A tyrosine on a loop between helices, with leucines and an isoleucine nearby, is the landmark of this site. The target is a bacterial nucleotidyltransferase domain-containing protein, and the binder was an 83-residue helical miniprotein that met it mainly through its first and third helices. All structures and outcomes here were computed, not measured: each change in binding reflects how a structure prediction model rated that variant's interface.

Target sequence: MGDRATLDKLTTTLRRYLASQSDVVAGYIFGSMAQGQAKPGGDLDVAVLLSDDLDGEARFMRRLRLGAEVEGVVGRRTDLVVLNDAPPLLQHHVLKYGRLVFERDRRARVEFEVRVGKVYADLKPMYDFHTRDLLKKIKEVGLGARRRRHSRSAEIPR

Starting binder: SLLSLLIPLIPLMEFLVNVLEFIAAKDKSKKAEKAKETIKKYVKELKEIKKSGEVSEEKIKEYMIKIADDVEFVEEKKEEIFN

Each round made substitutions in the template, meaning the best binder so far, and was judged against it.

## Round 1: position 26

Lysine 26 to serine shortened a first-helix side chain that lay against the target's His93. Predicted binding was weaker, and the variant could not be placed with confidence. Lysine has a long hydrocarbon stem that can rest on a ring, and serine probably lacked the reach.

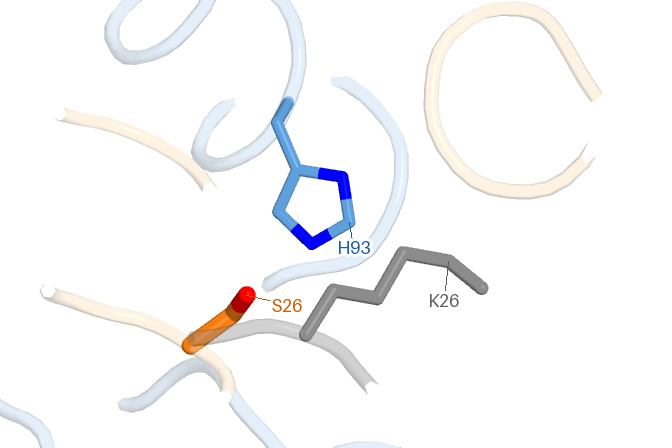
Lysine 26 to serine beside the target's His93, with the old side chain in gray, the new one in orange and target residues in blue. In every panel, a dashed line is a polar contact in that particular model; the text goes by what most predictions agree on, which may be fewer bonds.

## Round 2: position 61

On the third helix, lysine 61 to glutamate reversed the charge of a residue touching the target's Leu143. The modelled interaction got much weaker, with no reliable pose. Lys61 had no salt bridge to lose, so its contacts did not explain so large a drop.

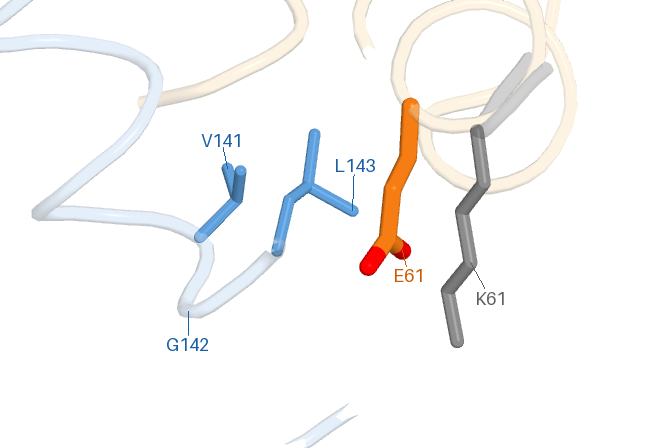
Lysine 61 to glutamate, laid onto the earlier design's pose, near the target's Val141, Gly142 and Leu143.

## Round 3: positions 78 and 81

Lysine 78 to aspartate came with isoleucine 81 to leucine. Lys78 had formed a salt bridge with the target's Asp128 while sitting near its like-charged Lys124, and Ile81 had touched the target's Leu89.

This was a far poorer predicted binder, and its placement was uncertain. Aspartate may have been repelled by Asp128, or leucine's different branching may have fitted Leu89 badly.

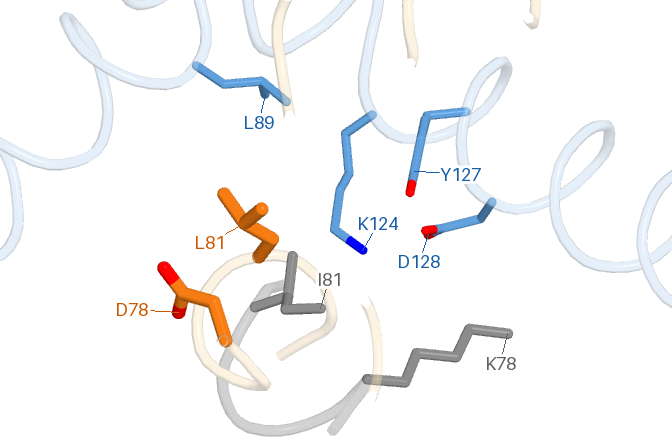
Lysine 78 to aspartate and isoleucine 81 to leucine, with the target's Leu89, Lys124, Tyr127 and Asp128.

## Round 4: positions 71 and 74

Valine 71 to glutamine and valine 74 to leucine altered neighbouring turns of the third helix, which touched the target's Thr131 and Tyr127, respectively. Predicted affinity decreased sharply, and no dependable pose emerged. Both replacements were larger and one was polar, so crowding or a buried amide could have been responsible.

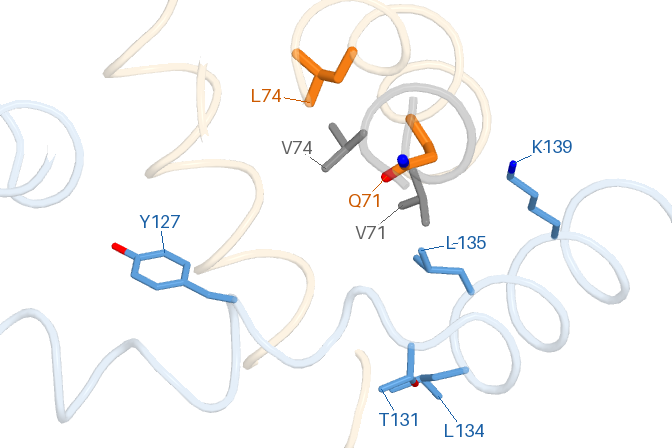
Valine 71 to glutamine and valine 74 to leucine, with the target's Tyr127, Thr131, Leu134, Leu135 and Lys139.

## Round 5: positions 26 and 71

Lysine 26 to arginine was paired with valine 71 to alanine, changing the residues against the target's His93 and Thr131. The variant was expected to be a much weaker binder, and its position on the target was unclear. With round 4, this hinted that valine's compact, nonpolar shape suited position 71, though both tests included another substitution.

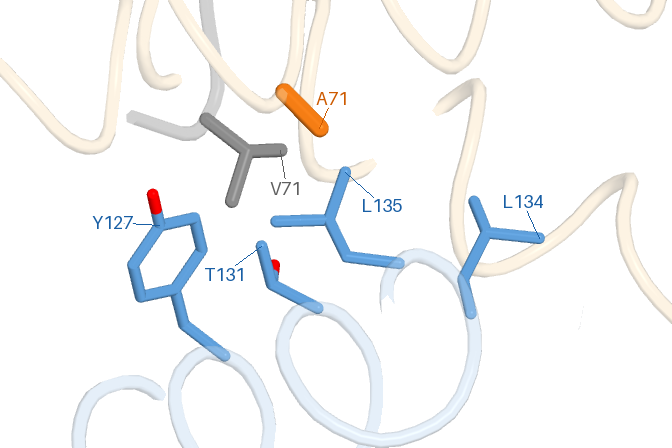
Valine 71 to alanine, with the target's Tyr127, Thr131, Leu134 and Leu135.

## Round 6: position 18

Asparagine 18 to histidine put a ring on the first helix where an amide had touched the target's Pro87. Predicted binding was weaker, with no trustworthy pose to inspect. The ring may have been awkward in this arrangement of the helix. The starting design remained the template.

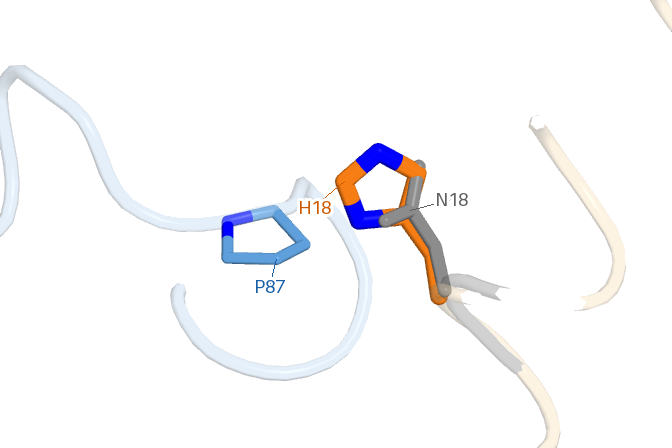
Asparagine 18 to histidine, laid onto the earlier design's pose, beside the target's Pro87.

## Round 7: positions 11 and 18

Proline 11 to lysine was combined with asparagine 18 to histidine. Pro11 had no consistent contact with the target, while Asn18 lay against its Pro87. Predicted affinity increased, and both substitutions entered the template.

The binder shifted. Lys11 only grazed the target's Met126, and His18 settled against its Leu123. The binder's Lys28 and Lys61 reached the target's Asp79 and Val141, respectively, although Lys61 also came near the target's like-charged Arg148. The binder's Ile67, Val71 and Val74 left their former partners.

Histidine alone had been unfavourable, so the change at position 11 mattered, at least in this pairing. Proline lacks the backbone hydrogen needed for helical bonding, and replacing it may have let the helix sit differently.

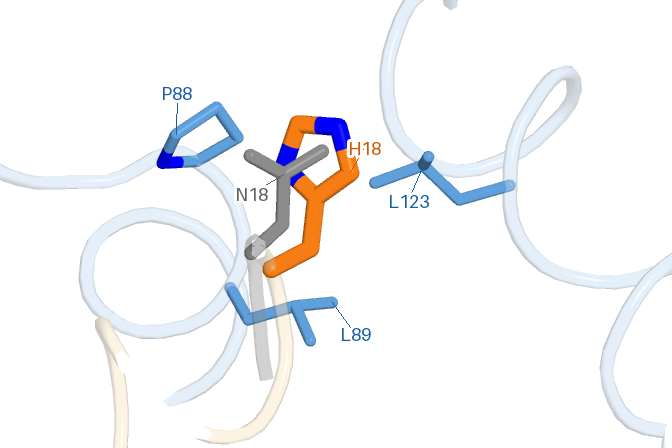
Asparagine 18 to histidine, with the old binder laid onto the new pose, near the target's Pro88, Leu89 and Leu123.

## Round 8: position 26

Lysine 26 to alanine trimmed a side chain that still rested on the target's His93. The result was a poorer predicted binder. Ala26 made no lasting contact with the target. As with serine in round 1, the likely problem was insufficient length.

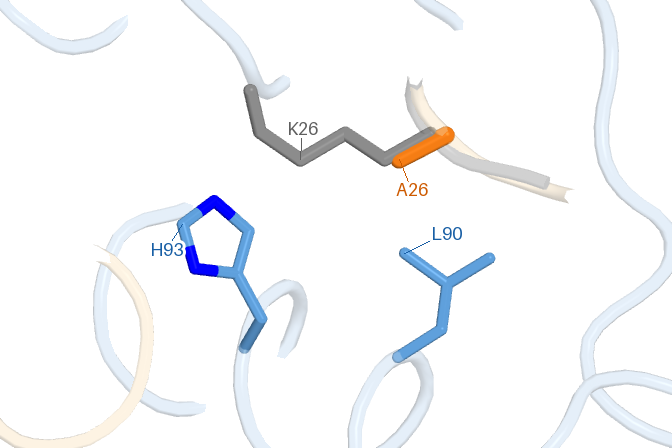
Lysine 26 to alanine, with the target's Leu90 and His93.

## Round 9: position 78

Lysine 78 to histidine changed a residue that, in the shifted pose, lay against the target's Tyr127. Predicted binding was essentially unchanged, and the template kept lysine.

His78 stayed against the tyrosine and hydrogen-bonded to it. The binder's Glu72 and Glu75 gained salt bridges to the target's Arg146 and Lys139, and its His18 reached the target's Leu89, while its Phe82 lost the target's Tyr120. The new polar bonds may have done little more than replace bonds to water.

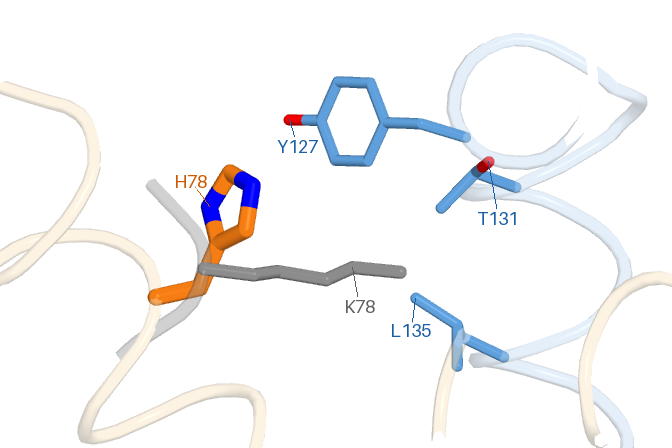
Lysine 78 to histidine, with the target's Tyr127, Thr131 and Leu135.

## Round 10: position 78

Lysine 78 to methionine kept a long, flexible side chain beside the target's Tyr127 but removed its charge. The modelled interaction got much stronger, and this became the template.

Met78 touched both Tyr127 and the target's Leu135. The binder's Val71 and Glu75 also met the target's Lys139, and its Lys26 reached the target's Leu90. A nonpolar residue probably suited the space between tyrosine and leucine better than lysine or histidine, which are costly to shield from water.

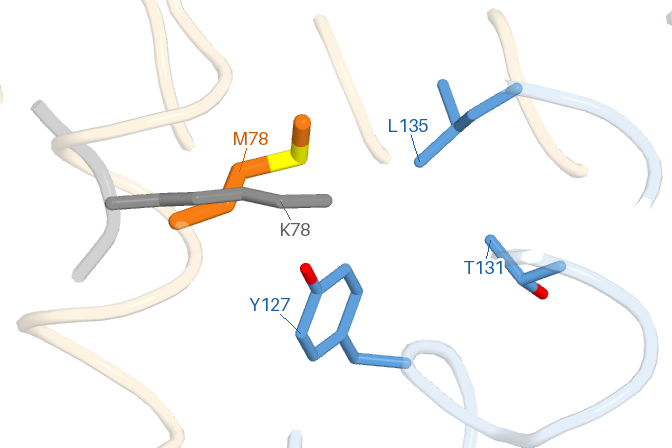
Lysine 78 to methionine, with the target's Tyr127, Thr131 and Leu135.

## Round 11: positions 5 and 22

Leucine 5 to glutamate accompanied phenylalanine 22 to methionine. Leu5 had touched the target's Leu134, and Phe22 had covered its Leu89, Leu90 and His93. Predicted affinity decreased.

Glu5 had no stable contact, whereas Met22 kept the same partners as phenylalanine. A charge near Leu134 may have been unwelcome, or methionine may have covered its patch less well than a flat ring.

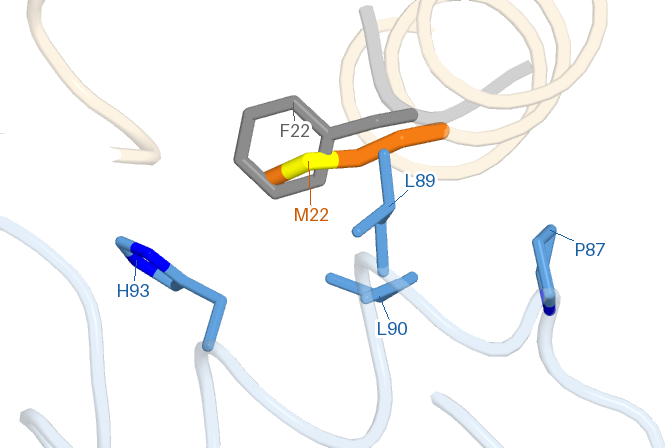
Phenylalanine 22 to methionine, with the target's Pro87, Leu89, Leu90 and His93.

## Round 12: position 8

Proline 8 to glutamine replaced a first-helix residue that only brushed the target's Leu134. Predicted affinity held about level, and proline stayed. Gln8 was similarly peripheral, and the binder's Leu5 lost touch with Leu134. That contact therefore seemed dispensable, and removing a proline was evidently no general recipe for improvement.

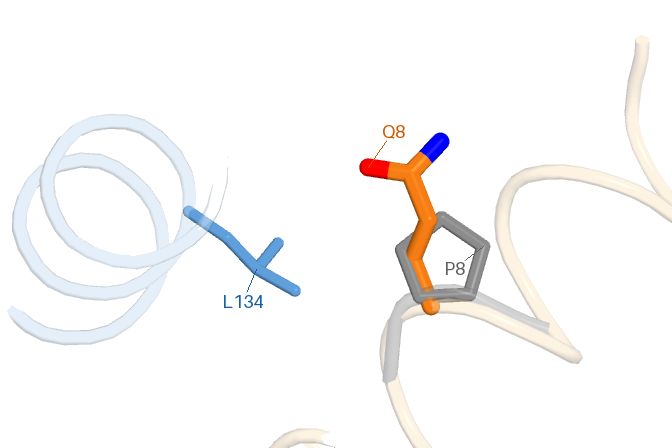
Proline 8 to glutamine beside the target's Leu134.

## Round 13: positions 9 and 82

Leucine 9 to asparagine came with phenylalanine 82 to tyrosine. Leu9 had lightly touched the target's Leu134 and Ile138, while Phe82 sat among its Leu89, Tyr120, Leu123, Lys124 and Tyr127.

Predicted binding was far weaker, and no convincing pose was found. Both substitutions added polarity. The hydroxyl may not have fitted the pocket, or asparagine may have unsettled the first helix.

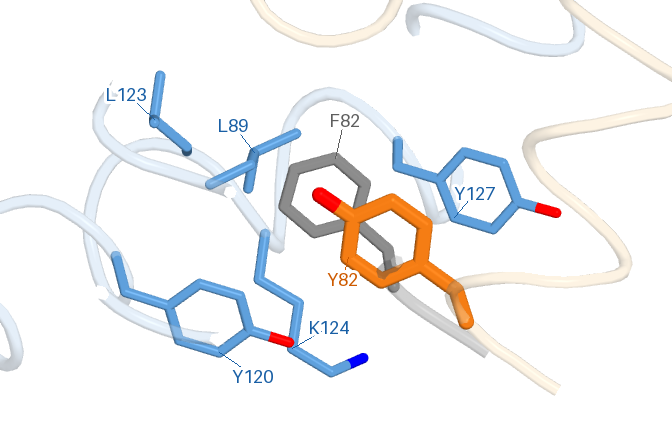
Phenylalanine 82 to tyrosine, with the target's Leu89, Tyr120, Leu123, Lys124 and Tyr127.

## Round 14: position 78

Methionine 78 to alanine cut back the side chain touching the target's Tyr127 and Leu135. The variant was expected to bind about as well, and the template kept methionine.

Ala78 retained Tyr127 but not Leu135, and the binder's Glu79 gained a salt bridge to the target's Arg132. That bridge may have compensated, but the result suggested that round 10's gain owed more to a nonpolar residue replacing lysine than to methionine's reach.

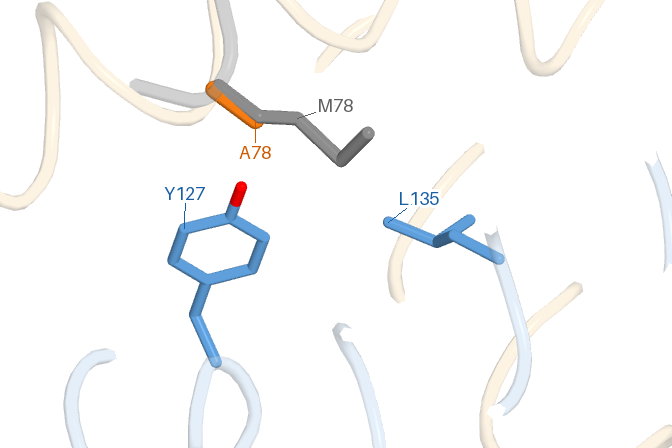
Methionine 78 to alanine, with the target's Tyr127 and Leu135.

## Round 15: position 82

Phenylalanine 82 to tryptophan enlarged the ring held among the target's Leu89, Tyr120, Leu123, Lys124 and Tyr127. The modelled interaction got weaker.

Trp82 kept only Lys124 and Tyr127, and the binder's Lys28 lost a salt bridge to the target's Asp79. The pocket appeared to have little room for anything larger than phenylalanine, which would also fit round 13.

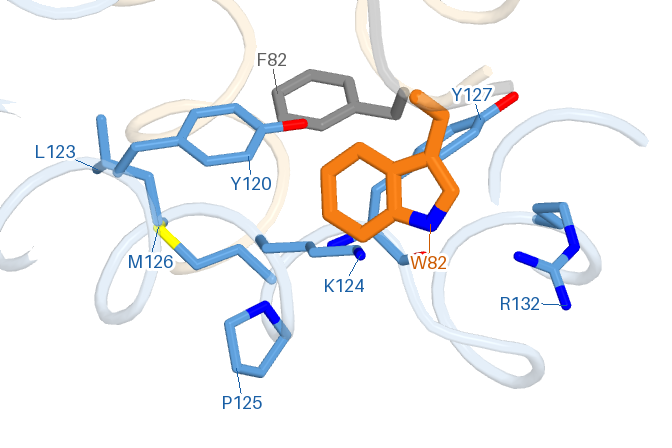
Phenylalanine 82 to tryptophan, with target residues including Tyr120, Leu123, Lys124 and Tyr127.

## Round 16: position 64

Methionine 64 to tryptophan changed a third-helix residue nestled against the target's Lys137, Ile138 and Val141. This made a much poorer predicted binder.

The pose shifted, and Trp64 retained only Ile138. The binder's Ile65 and Leu5 came away from the target's Val141 and Leu134, respectively. The rigid indole probably could not follow a surface to which methionine had adapted.

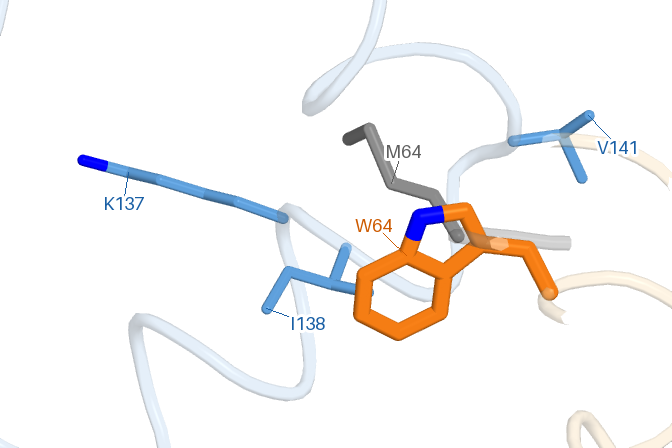
Methionine 64 to tryptophan, with the target's Lys137, Ile138 and Val141.

## Round 17: position 83

Asparagine 83 to glycine removed the side chain of the binder's C-terminal residue, which by then had no regular contact with the target. The variant was expected to be a stronger binder and became the template.

Gly83 only skimmed the target's Lys124, Tyr127 and Arg132, too little to explain the gain. A smaller, more flexible terminus may have helped the binder's neighbouring Phe82 settle.

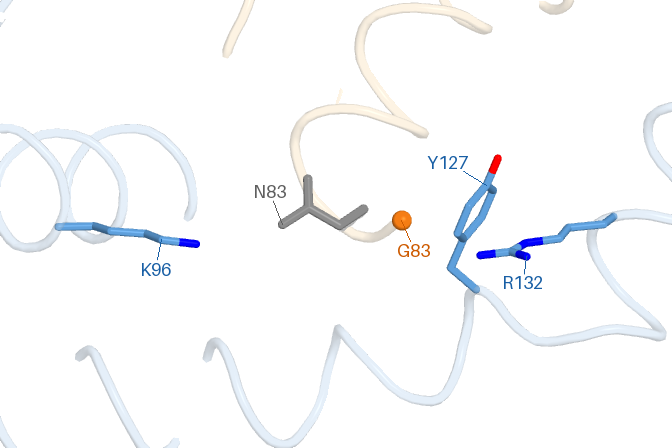
Asparagine 83 to glycine, with the target's Lys96, Tyr127 and Arg132.

## Round 18: position 16

Leucine 16 to tyrosine placed an aromatic ring at a first-helix position with no persistent target contact. Predicted affinity decreased.

Tyr16 reached the target's Tyr127, and the binder's Leu12 and Phe15 gained contacts too. However, the binder's Lys26 lost the target's Leu90 and His93, and its Ile67 lost the target's Ile138. Extra bulk in the middle may have eased both ends of the interface apart.

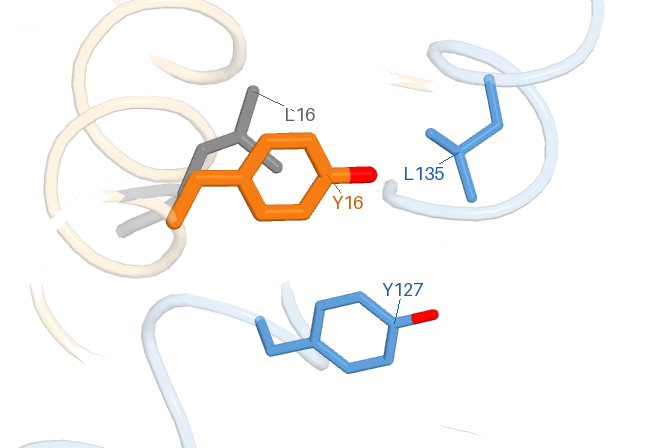
Leucine 16 to tyrosine, with the target's Tyr127 and Leu135.

## What this target wants

The best design came from round 17 and carried proline 11 to lysine, asparagine 18 to histidine, lysine 78 to methionine and asparagine 83 to glycine. Its predicted binding was much stronger than the starting design's, and its interface was modelled with confidence.

Final binder: SLLSLLIPLIKLMEFLVHVLEFIAAKDKSKKAEKAKETIKKYVKELKEIKKSGEVSEEKIKEYMIKIADDVEFVEEKMEEIFG

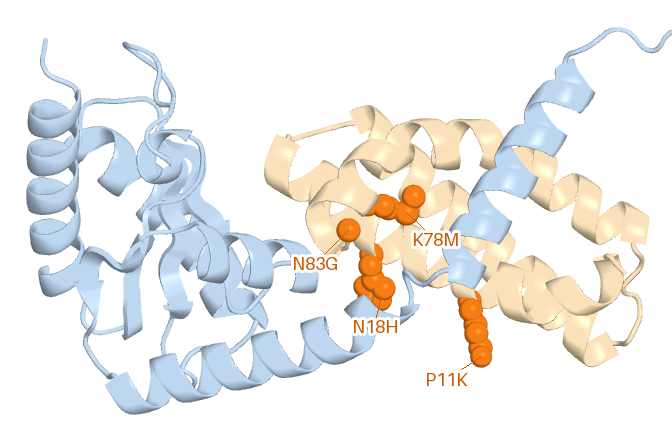
The whole final complex, with the target in pale blue, the binder in pale orange and side chains that differ from the start as orange spheres.

The predictions favoured largely nonpolar coverage of three target patches. Around the target's Tyr127, they favoured phenylalanine at binder position 82, methionine or alanine at 78, and glycine at 83, with the binder's Phe15 also against the tyrosine. At the target's Leu89, Leu90 and His93, the binder's Phe22 supplied a ring and its Lys26 a long stem. Along the target helix from Leu134 to Val141, the binder's flexible Met64 was joined by its aliphatic Leu12, Ile65, Ile67 and Val71.

Binder His18 was favoured only together with Lys11. The binder's Asp69 and Glu75 formed salt bridges to the target's Arg146 and Lys139, though neither was tested by substitution.

The predictions argued against short side chains at binder position 26, glutamate at 61, lysine or histidine at 78, tryptophan at 64 or 82, and tyrosine at 16. They favoured side chains that fitted their own patch without displacing the rest of the interface.